The target was F0F1 ATP synthase subunit epsilon from Omnitrophica bacterium.

Target sequence: MEPFYELKVLTPKGAVYAGQVIHALVPAEDGFIGVLANHAPYVSSSSGGRFEVRERNDHLIKFRAGAGFFEVANNQATFFTQTWEPL

Starting nanobody, numbered sequentially along the chain, as is the target: EVQLVESGGGLVQAGGSLRLSCAASGRTDSTVFMGWFRQAPGKERTFVARINWVVGYTYYADSVKGRFTISRDNAKNTVYLQMNSLKPEDTAIYYCAATVAELNEPITDYWGQGTQVTVSS

In silico complex, binder last:
């Protein structure tokens, strides 16, 4: 069983994504980062862009995110953004 | 805290249609998804469809894409599954599910008790 972490995506209108994920491709300040389970504590601003999520059931979901802020620690990740759209 | 009650299941001929409803009580602004899973006898529960509550985007399993439509009524805290072109393979107990994400809390899934759908040849 692949290790996983919890990912939430929050906007001012409410939570727009929540799931148990094995990998996320996140648009961070200096480019895209791949986030696996047990990632070291990390925070970054984001100018937005492509955001990909691979869920525990191996389902791949792709989104376009607006600018915001990403944090992960202790297998809990949150992306705060203004907009969130499926691709 | 979220309670889900399914209705609308029954017996239908192949090629027919059914509409399932799921009424939610105790739903909050932290509800991210509502949706449907199904379980055939002796099989694992599998994803059918879900809708993002805030933005209204929908997601479907490949096996039902084009035949099933998920929708919601915000005023009634209710989600619907319109099932068209039903096949015997769609026979299962259909479960309503809700995913709740509070800030600083674990993600929590809530489940209804299920409604039987039987599609005969």
């Amino acid at each position: 069983m692949e290790p996983f972490y919890e990912l939430k995506v929050l906007t001012p209108k409410g939570a727009v994504y929540a799931g148990q994920v094995i990998h996320a491709l996140v648009p961070a300040e200096d480019g895209f980062i791949g986030v696996l389970a047990n990632h070291a504590p990390y925070v970054s601003s984001s100018s937005g862009g492509r955001f990909e999520v691979r869920e525990r059931n191996d389902h791949l979901i792709k989104f376009r995110a607006g600018a915001g802020f990403f944090e992960v620690a202790n297998n809990q990740a949150t992306f705060f953004t203004q907009t969130w759209e499926p691709l | 805290e979220v309670q889900l009650v399914e209705s609308g299941g029954g017996l239908v001929q192949a090629g027919g249609s059914l509409r399932l409803s799921c009424a939610a009580s105790g739903r909050t602004d932290s509800t991210v998804f509502m949706g449907w899973f199904r379980q055939a006898p002796g099989k694992e529960r599998t994803f059918v469809a879900r809708i993002n509550w805030v933005v209204g985007y929908t997601y479907y399993a490949d096996s039902v894409k084009g035949r099933f439509t998920i929708s919601r009524d915000n005023a009634k805290n209710t989600v619907y599954l319109q099932m068209n072109s039903l096949k015997p393979e769609d026979t299962a107990i259909y479960y309503c599910a809700a995913t709740v994400a509070e800030l600083n809390e674990p993600i929590t899934d809530y489940w209804g008790q299920g409604t039987q759908v039987t599609v005969s040849s």

All structures here are computed, and each verdict rests on a predicted interface score, not on a measured affinity.

## Mutant 1: P106Y

With the starting nanobody as the template, P106Y in CDR3 was predicted to be very harmful. Pro106 had only grazed the target's Glu6, yet the mutant could not be placed on the target with confidence. Proline restricts the backbone, so it may have shaped the loop for its neighbours Glu105 and Ile107, both of which made backbone hydrogen bonds to the target.

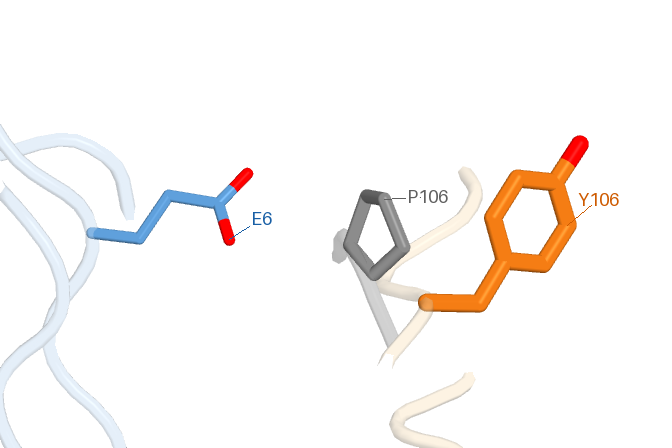
P106Y laid onto the earlier design's pose, with the old side chain in gray, the new one in orange and the target's Glu6 in blue. Throughout, dashed lines are the polar contacts of just the one model drawn; the text follows the consensus of the predictions, so the two can differ.

## Mutant 2: E102D and L103I

Predicted affinity increased when E102D and L103I were made together in CDR3. Asp102 kept the backbone hydrogen bond that Glu102 had made with the target's Lys8. Leu103 had only brushed Lys8 and Leu10, whereas Ile103 packed against the target's Leu10 and Phe80, although the binder's Ala101 stopped packing on Lys8.

A branched hydrocarbon suits those nonpolar strand residues, but neither mutation was tested alone, so the gain belongs to the pair. This mutant became the template.

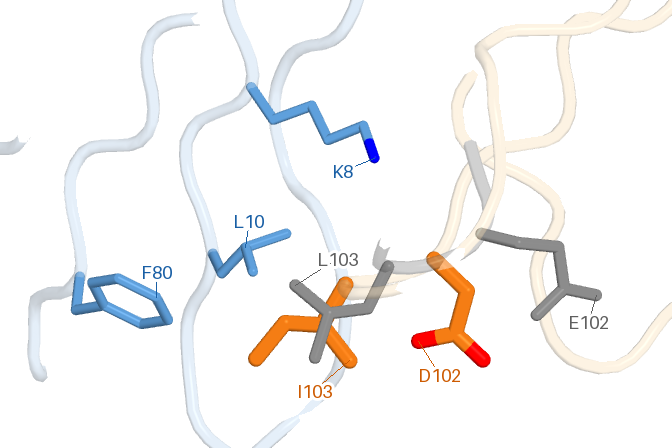
L103I and E102D with the target's Lys8, Leu10 and Phe80.

## Mutant 3: I103T and I107D

The CDR3 pair I103T and I107D was far inferior by the score, and no reliable pose emerged. In the template, Ile103 lay against the target's Leu10 and Phe80, and Ile107 against Glu6, Lys8, Ala18 and Gly19. Both replacements were smaller and more polar, and Asp107 may also have been repelled by Glu6. Either or both could have caused the loss.

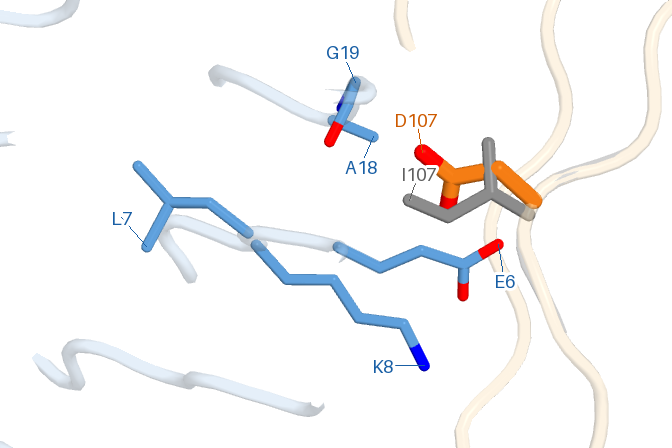
I107D laid onto the earlier design's pose, with the target's Glu6, Leu7, Lys8, Ala18 and Gly19.

## Mutant 4: I107K

The single mutant I107K was predicted to bind worse. Lys107 still reached the target's Ala18 and Gly19 but gave up the packing that isoleucine had made on Glu6 and Lys8. Although those two residues have charged tips, their stems are hydrocarbon, and a compact nonpolar side chain probably covered them better than a flexible, charged one.

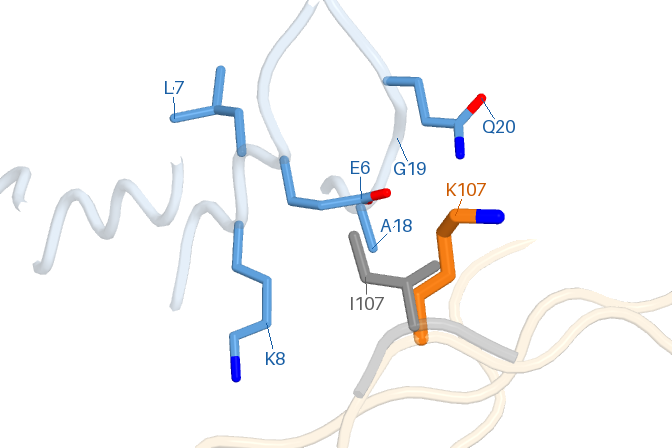
I107K with the target's Glu6, Leu7, Lys8, Ala18, Gly19 and Gln20.

## Mutant 5: E105R

E105R, a charge reversal in CDR3, was predicted to be helpful. Arg105 made a backbone hydrogen bond with the target's Lys8, just as Glu105 had, so the contacts did not explain the gain. Such a bond can survive a change of side chain because it depends mainly on the path of the main chain. Arg105 was carried forward in the new template.

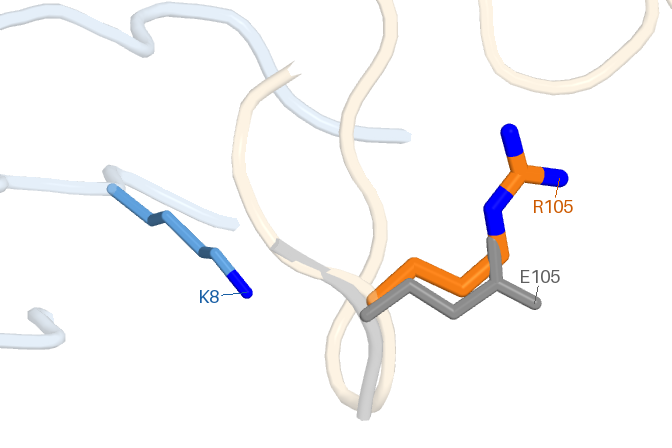
E105R with the target's Lys8.

## Mutant 6: T99A

Predicted affinity decreased sharply with T99A, near the start of CDR3. Thr99 had made only marginal contact with the target's Ala18, but the alanine mutant had no dependable pose. So small a contact seems unlikely to account for the loss, and the threonine may instead have supported the conformation of the loop.

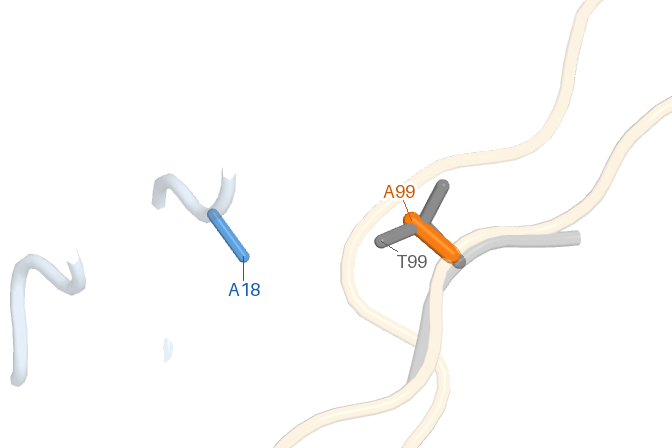
T99A with the target's Ala18.

## Mutant 7: V54E

In CDR2, V54E was inferior by the score. Val54 had rested on the target's Lys13, Gly14 and Val16, while Glu54 found no lasting contact, even with the oppositely charged Lys13. Packing on Val16 also passed from the binder's Asn52 to its Val32. The carboxylate probably favored water over a surface that valine could cover at little cost.

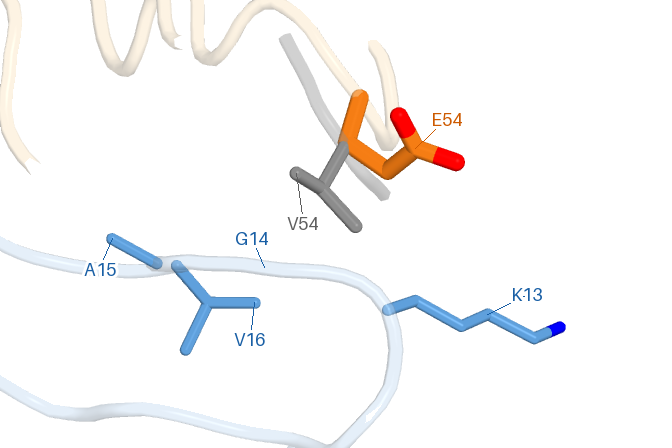
V54E with the target's Lys13, Gly14, Ala15 and Val16.

## Mutant 8: N52I

The CDR2 mutant N52I was predicted to bind better. Asn52 had packed on the target's Val16 and formed a hydrogen bond to its backbone. Ile52 gave up that bond but packed against both Val16 and Trp84. Nearby, the binder's Val32 gained contact with Val16 as Val54 lost it.

Burying nonpolar surface between a valine and a tryptophan was apparently worth more than the hydrogen bond. The template now carried N52I along with E102D, L103I and E105R.

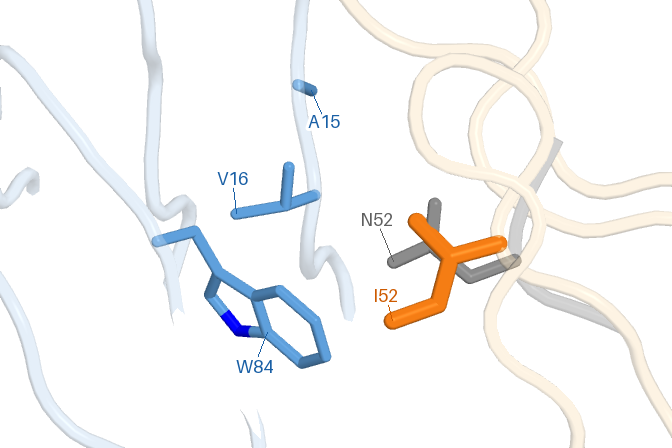
N52I with the target's Ala15, Val16 and Trp84.

## Mutant 9: V32L

V32L in CDR1 was predicted to be strongly harmful. Val32 had fitted against a continuous stretch of the target, Ala15, Val16, Tyr17 and Ala18, whereas the leucine mutant yielded no trustworthy complex. Leucine is only one carbon larger, but it branches farther from the backbone, and the site may have been too snug for that shape.

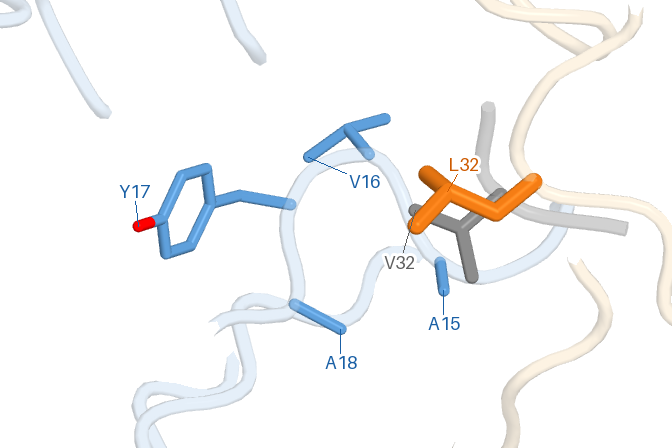
V32L with the target's Ala15, Val16, Tyr17 and Ala18.

## Mutant 10: A101M

With A101M in CDR3, predicted affinity decreased. Ala101 had lightly touched the target's Lys8, Ala15 and Ala18. Met101 packed on Lys8, Leu10 and Ala15, but the binder's Val32 lost its contact with Val16. Extra packing at one position did not improve the whole, perhaps because the longer side chain disturbed the fit around it.

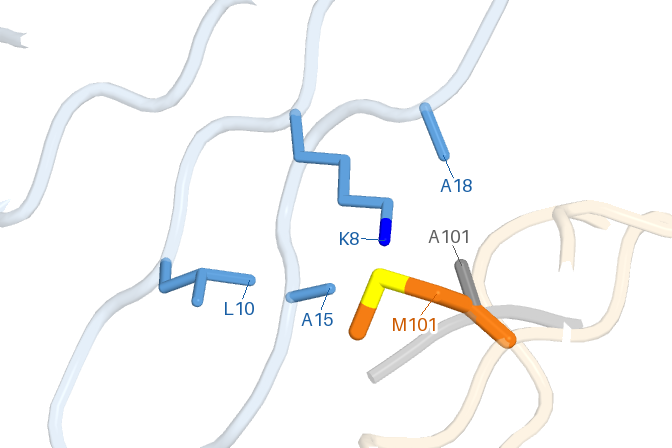
A101M with the target's Lys8, Leu10, Ala15 and Ala18.

## Mutant 11: I52W

The mutant I52W was predicted to bind much worse. Ile52 had packed on the target's Val16 and Trp84, while Trp52 lay against Tyr17 and Ile61 and formed a hydrogen bond to the Val16 backbone.

Other binder residues changed partners too: Phe33 lost Tyr17, Val55 lost Trp84, and Val54 exchanged Gly14 for Val16. The indole ring was probably too large for the space isoleucine had filled, and the regained hydrogen bond did not compensate.

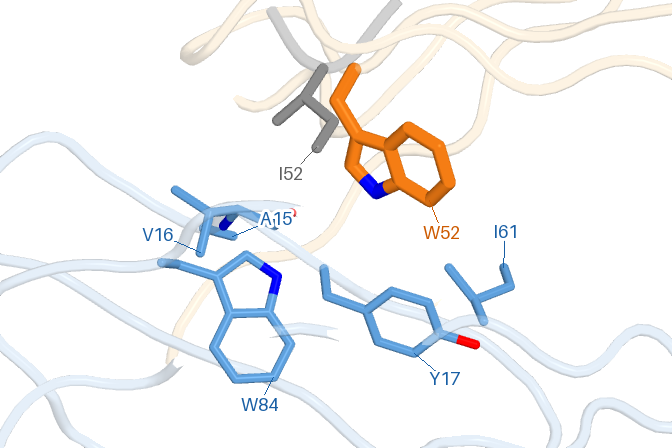
I52W with the target's Ala15, Val16, Tyr17, Ile61 and Trp84.

## Mutant 12: I52F and Y57F

Together, I52F and Y57F in CDR2 were far inferior by the score. Phe52 left the target's Val16 and Trp84 for Tyr17 and Phe63, and Phe57 kept the tyrosine's contact with Pro86 but not with Trp84. The binder's Phe33, Val54 and Val55 changed contacts just as they had with I52W. That resemblance suggests a ring at position 52 was again disruptive, though the effect of Y57F could not be separated.

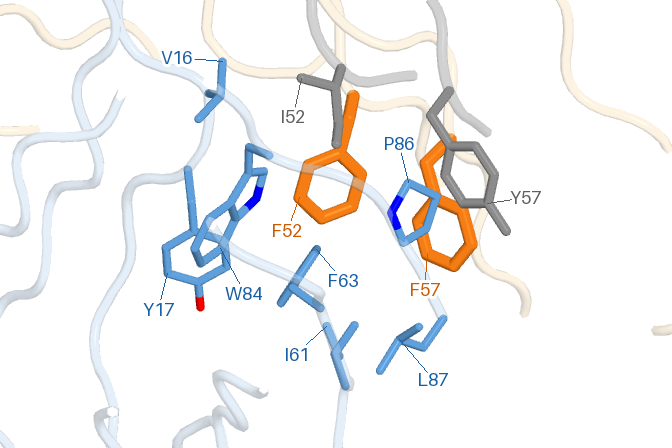
I52F and Y57F with the target's Val16, Tyr17, Ile61, Phe63, Trp84, Pro86 and Leu87.

## Mutant 13: Y57L

Y57L lowered predicted affinity by a wide margin. Like Tyr57, Leu57 packed on Trp84 and Pro86, in a loop near the target's C terminus. With the same partners before and after, the contacts offered no explanation for so large a drop.

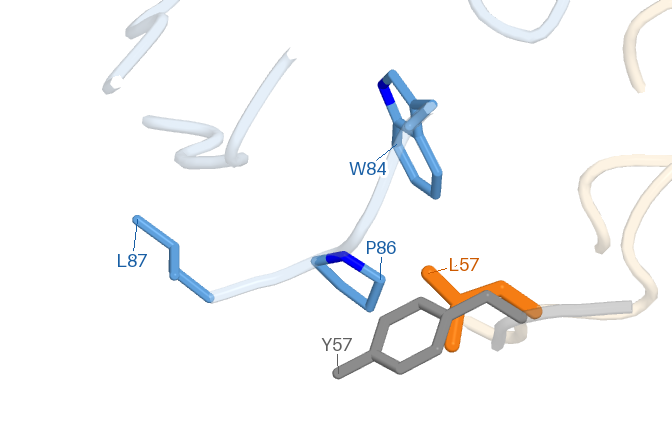
Y57L with the target's Trp84, Pro86 and Leu87.

## Mutant 14: T31L

In CDR1, T31L was predicted to be harmless, with no clear benefit, and the template stayed as it was. Thr31 had no persistent contact with the target. Leu31 merely skimmed the target's Ala15, while the binder's Val32 lost Val16. Position 31 seemed to lie at the rim, where a nonpolar side chain had little to bury itself against.

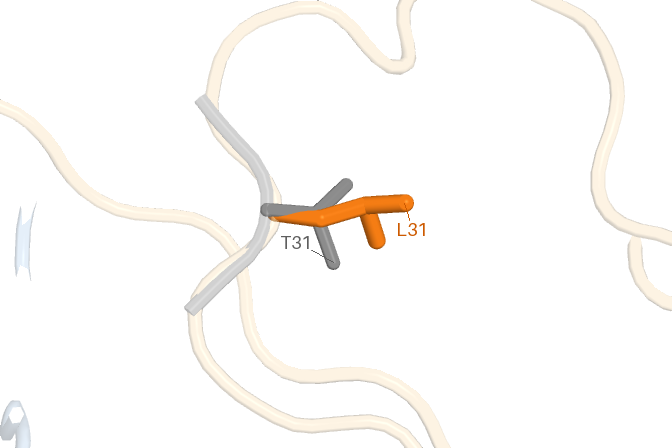
T31L, with no target residue close enough to be drawn.

## Mutant 15: F33T and V54K

Combining F33T in CDR1 with V54K in CDR2 was predicted to be very harmful. Thr33 lost the packing that phenylalanine had made on the target's Tyr17, and Lys54 lay against Ala15 and Val16 where valine had touched Gly14.

The binder's Val55 and Tyr57 picked up the target's Pro86 and Ile61, respectively, but Ile52 lost both Val16 and Trp84, and Val32 lost Val16. This loss of nonpolar packing may explain the result, although it could not be assigned to either mutation alone.

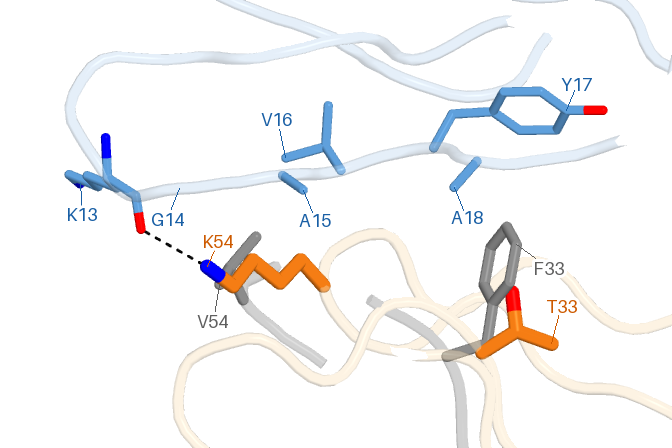
V54K and F33T with the target's Lys13, Gly14, Ala15, Val16, Tyr17 and Ala18.

## Mutant 16: Y59F and I107K

A mutant carrying Y59F in CDR2 and I107K in CDR3 was predicted to bind worse. Phe59 packed on the target's Ile61, as tyrosine had. Lys107 again kept Ala18 and Gly19 while losing Glu6 and Lys8. Because I107K alone had been predicted to harm an earlier template, it was the likelier cause, and the value of the Tyr59 hydroxyl remained unsettled.

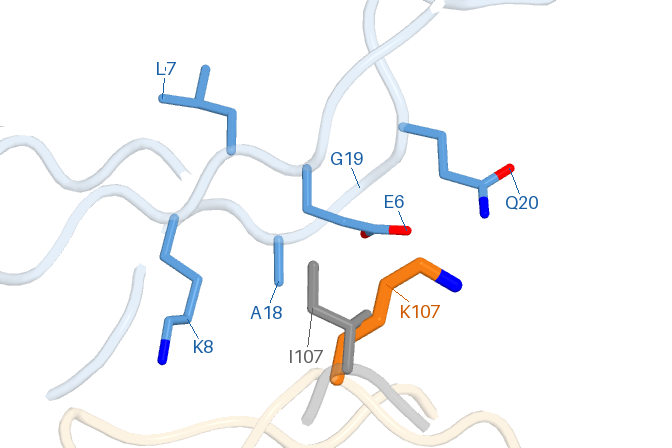
I107K with the target's Glu6, Leu7, Lys8, Ala18, Gly19 and Gln20.

## Mutant 17: V55E

Predicted affinity was essentially unchanged by V55E in CDR2, which was not carried forward. The binder's Glu55 preserved the valine's packing on the target's Trp84 and added a salt bridge with Lys13. The attraction in a salt bridge is often offset by the cost of stripping water from its charges, which may be why this one brought no gain.

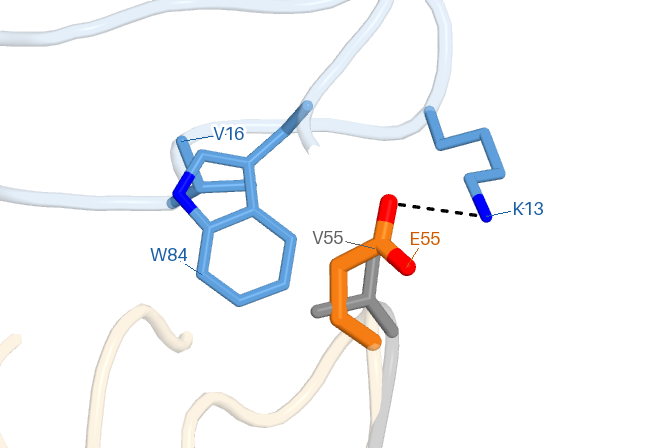
V55E with the target's Lys13, Val16 and Trp84.

## Mutant 18: Y57V

Y57V was about level with the template by the score, so Tyr57 was retained. Val57 still packed on the target's Trp84 and Pro86, and the binder's Val55 gained contact with Val16. An aromatic ring therefore appeared unnecessary at position 57. The added contact may have helped, but why valine was tolerated when leucine was not remained unclear.

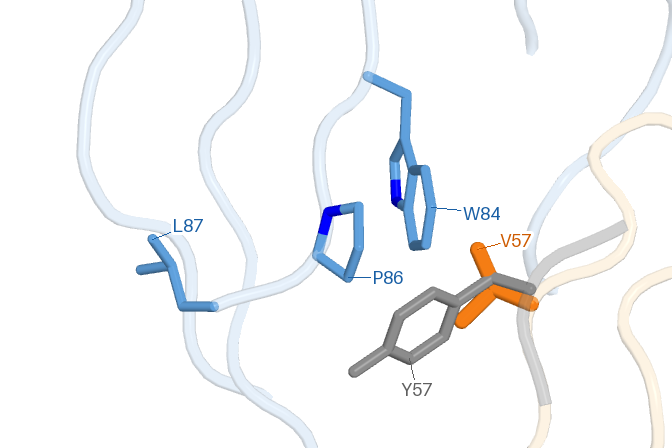
Y57V with the target's Trp84, Pro86 and Leu87.

## Mutant 19: F33V

The CDR1 mutant F33V was predicted to bind worse. Phe33 had packed against the target's Tyr17, whereas Val33 made no sustained contact. Threonine had lost the same contact in the earlier double mutant. Since valine is nonpolar, the likely shortcoming of both was that they lacked the reach and broad face of the ring.

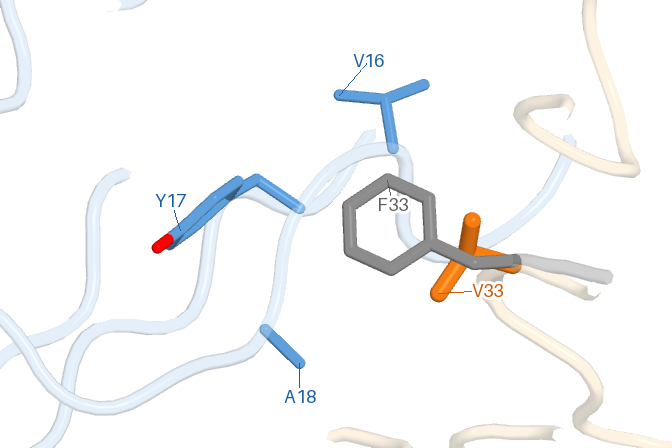
F33V with the target's Val16, Tyr17 and Ala18.

## The resulting design and its interface

The best design overall was mutant 8, carrying N52I, E102D, L103I and E105R. It was predicted to bind far better than the starting nanobody, and its interface was modelled with confidence.

Final sequence: EVQLVESGGGLVQAGGSLRLSCAASGRTDSTVFMGWFRQAPGKERTFVARIIWVVGYTYYADSVKGRFTISRDNAKNTVYLQMNSLKPEDTAIYYCAATVADINRPITDYWGQGTQVTVSS

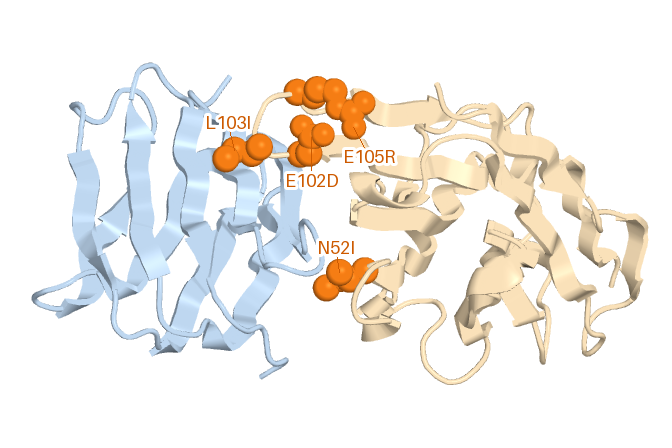
The whole final complex, with the target in pale blue, the binder in pale orange and the side chains that differ from the start as orange spheres.

The predictions favored closely fitted nonpolar side chains along the target's stretch from Gly14 to Gly19. In the binder, this meant a compact Val32 against Ala15 through Ala18, an aromatic Phe33 against Tyr17, and a mid-sized, branched Ile52 against Val16 and Trp84. Val54, beside Gly14, fared better than the charged replacements tried.

In CDR3, they favored Ile107 across the target's Glu6, Lys8, Ala18 and Gly19, and Ile103, which arrived with Asp102, against Leu10 and Phe80. Asp102 and Arg105 made backbone hydrogen bonds with Lys8, with arginine preferred over glutamate at 105. Thr99 and Pro106 appeared worth keeping despite their faint contacts, as did the small Ala101.

The rest of CDR2 completed the interface. The binder's Arg50 formed a salt bridge with the target's Glu55, though it was never varied, and Tyr59 packed on Ile61. Position 55 accepted valine or glutamate against Trp84, and position 57 accepted tyrosine or valine against Trp84 and Pro86.

The predictions argued against extra bulk at binder positions 32 and 101, aromatic rings at 52, short side chains at 33, leucine at 57, and charges at 54 and 107. On this target, an added hydrogen bond or salt bridge did not by itself raise predicted affinity, and the favored designs kept their nonpolar packing intact.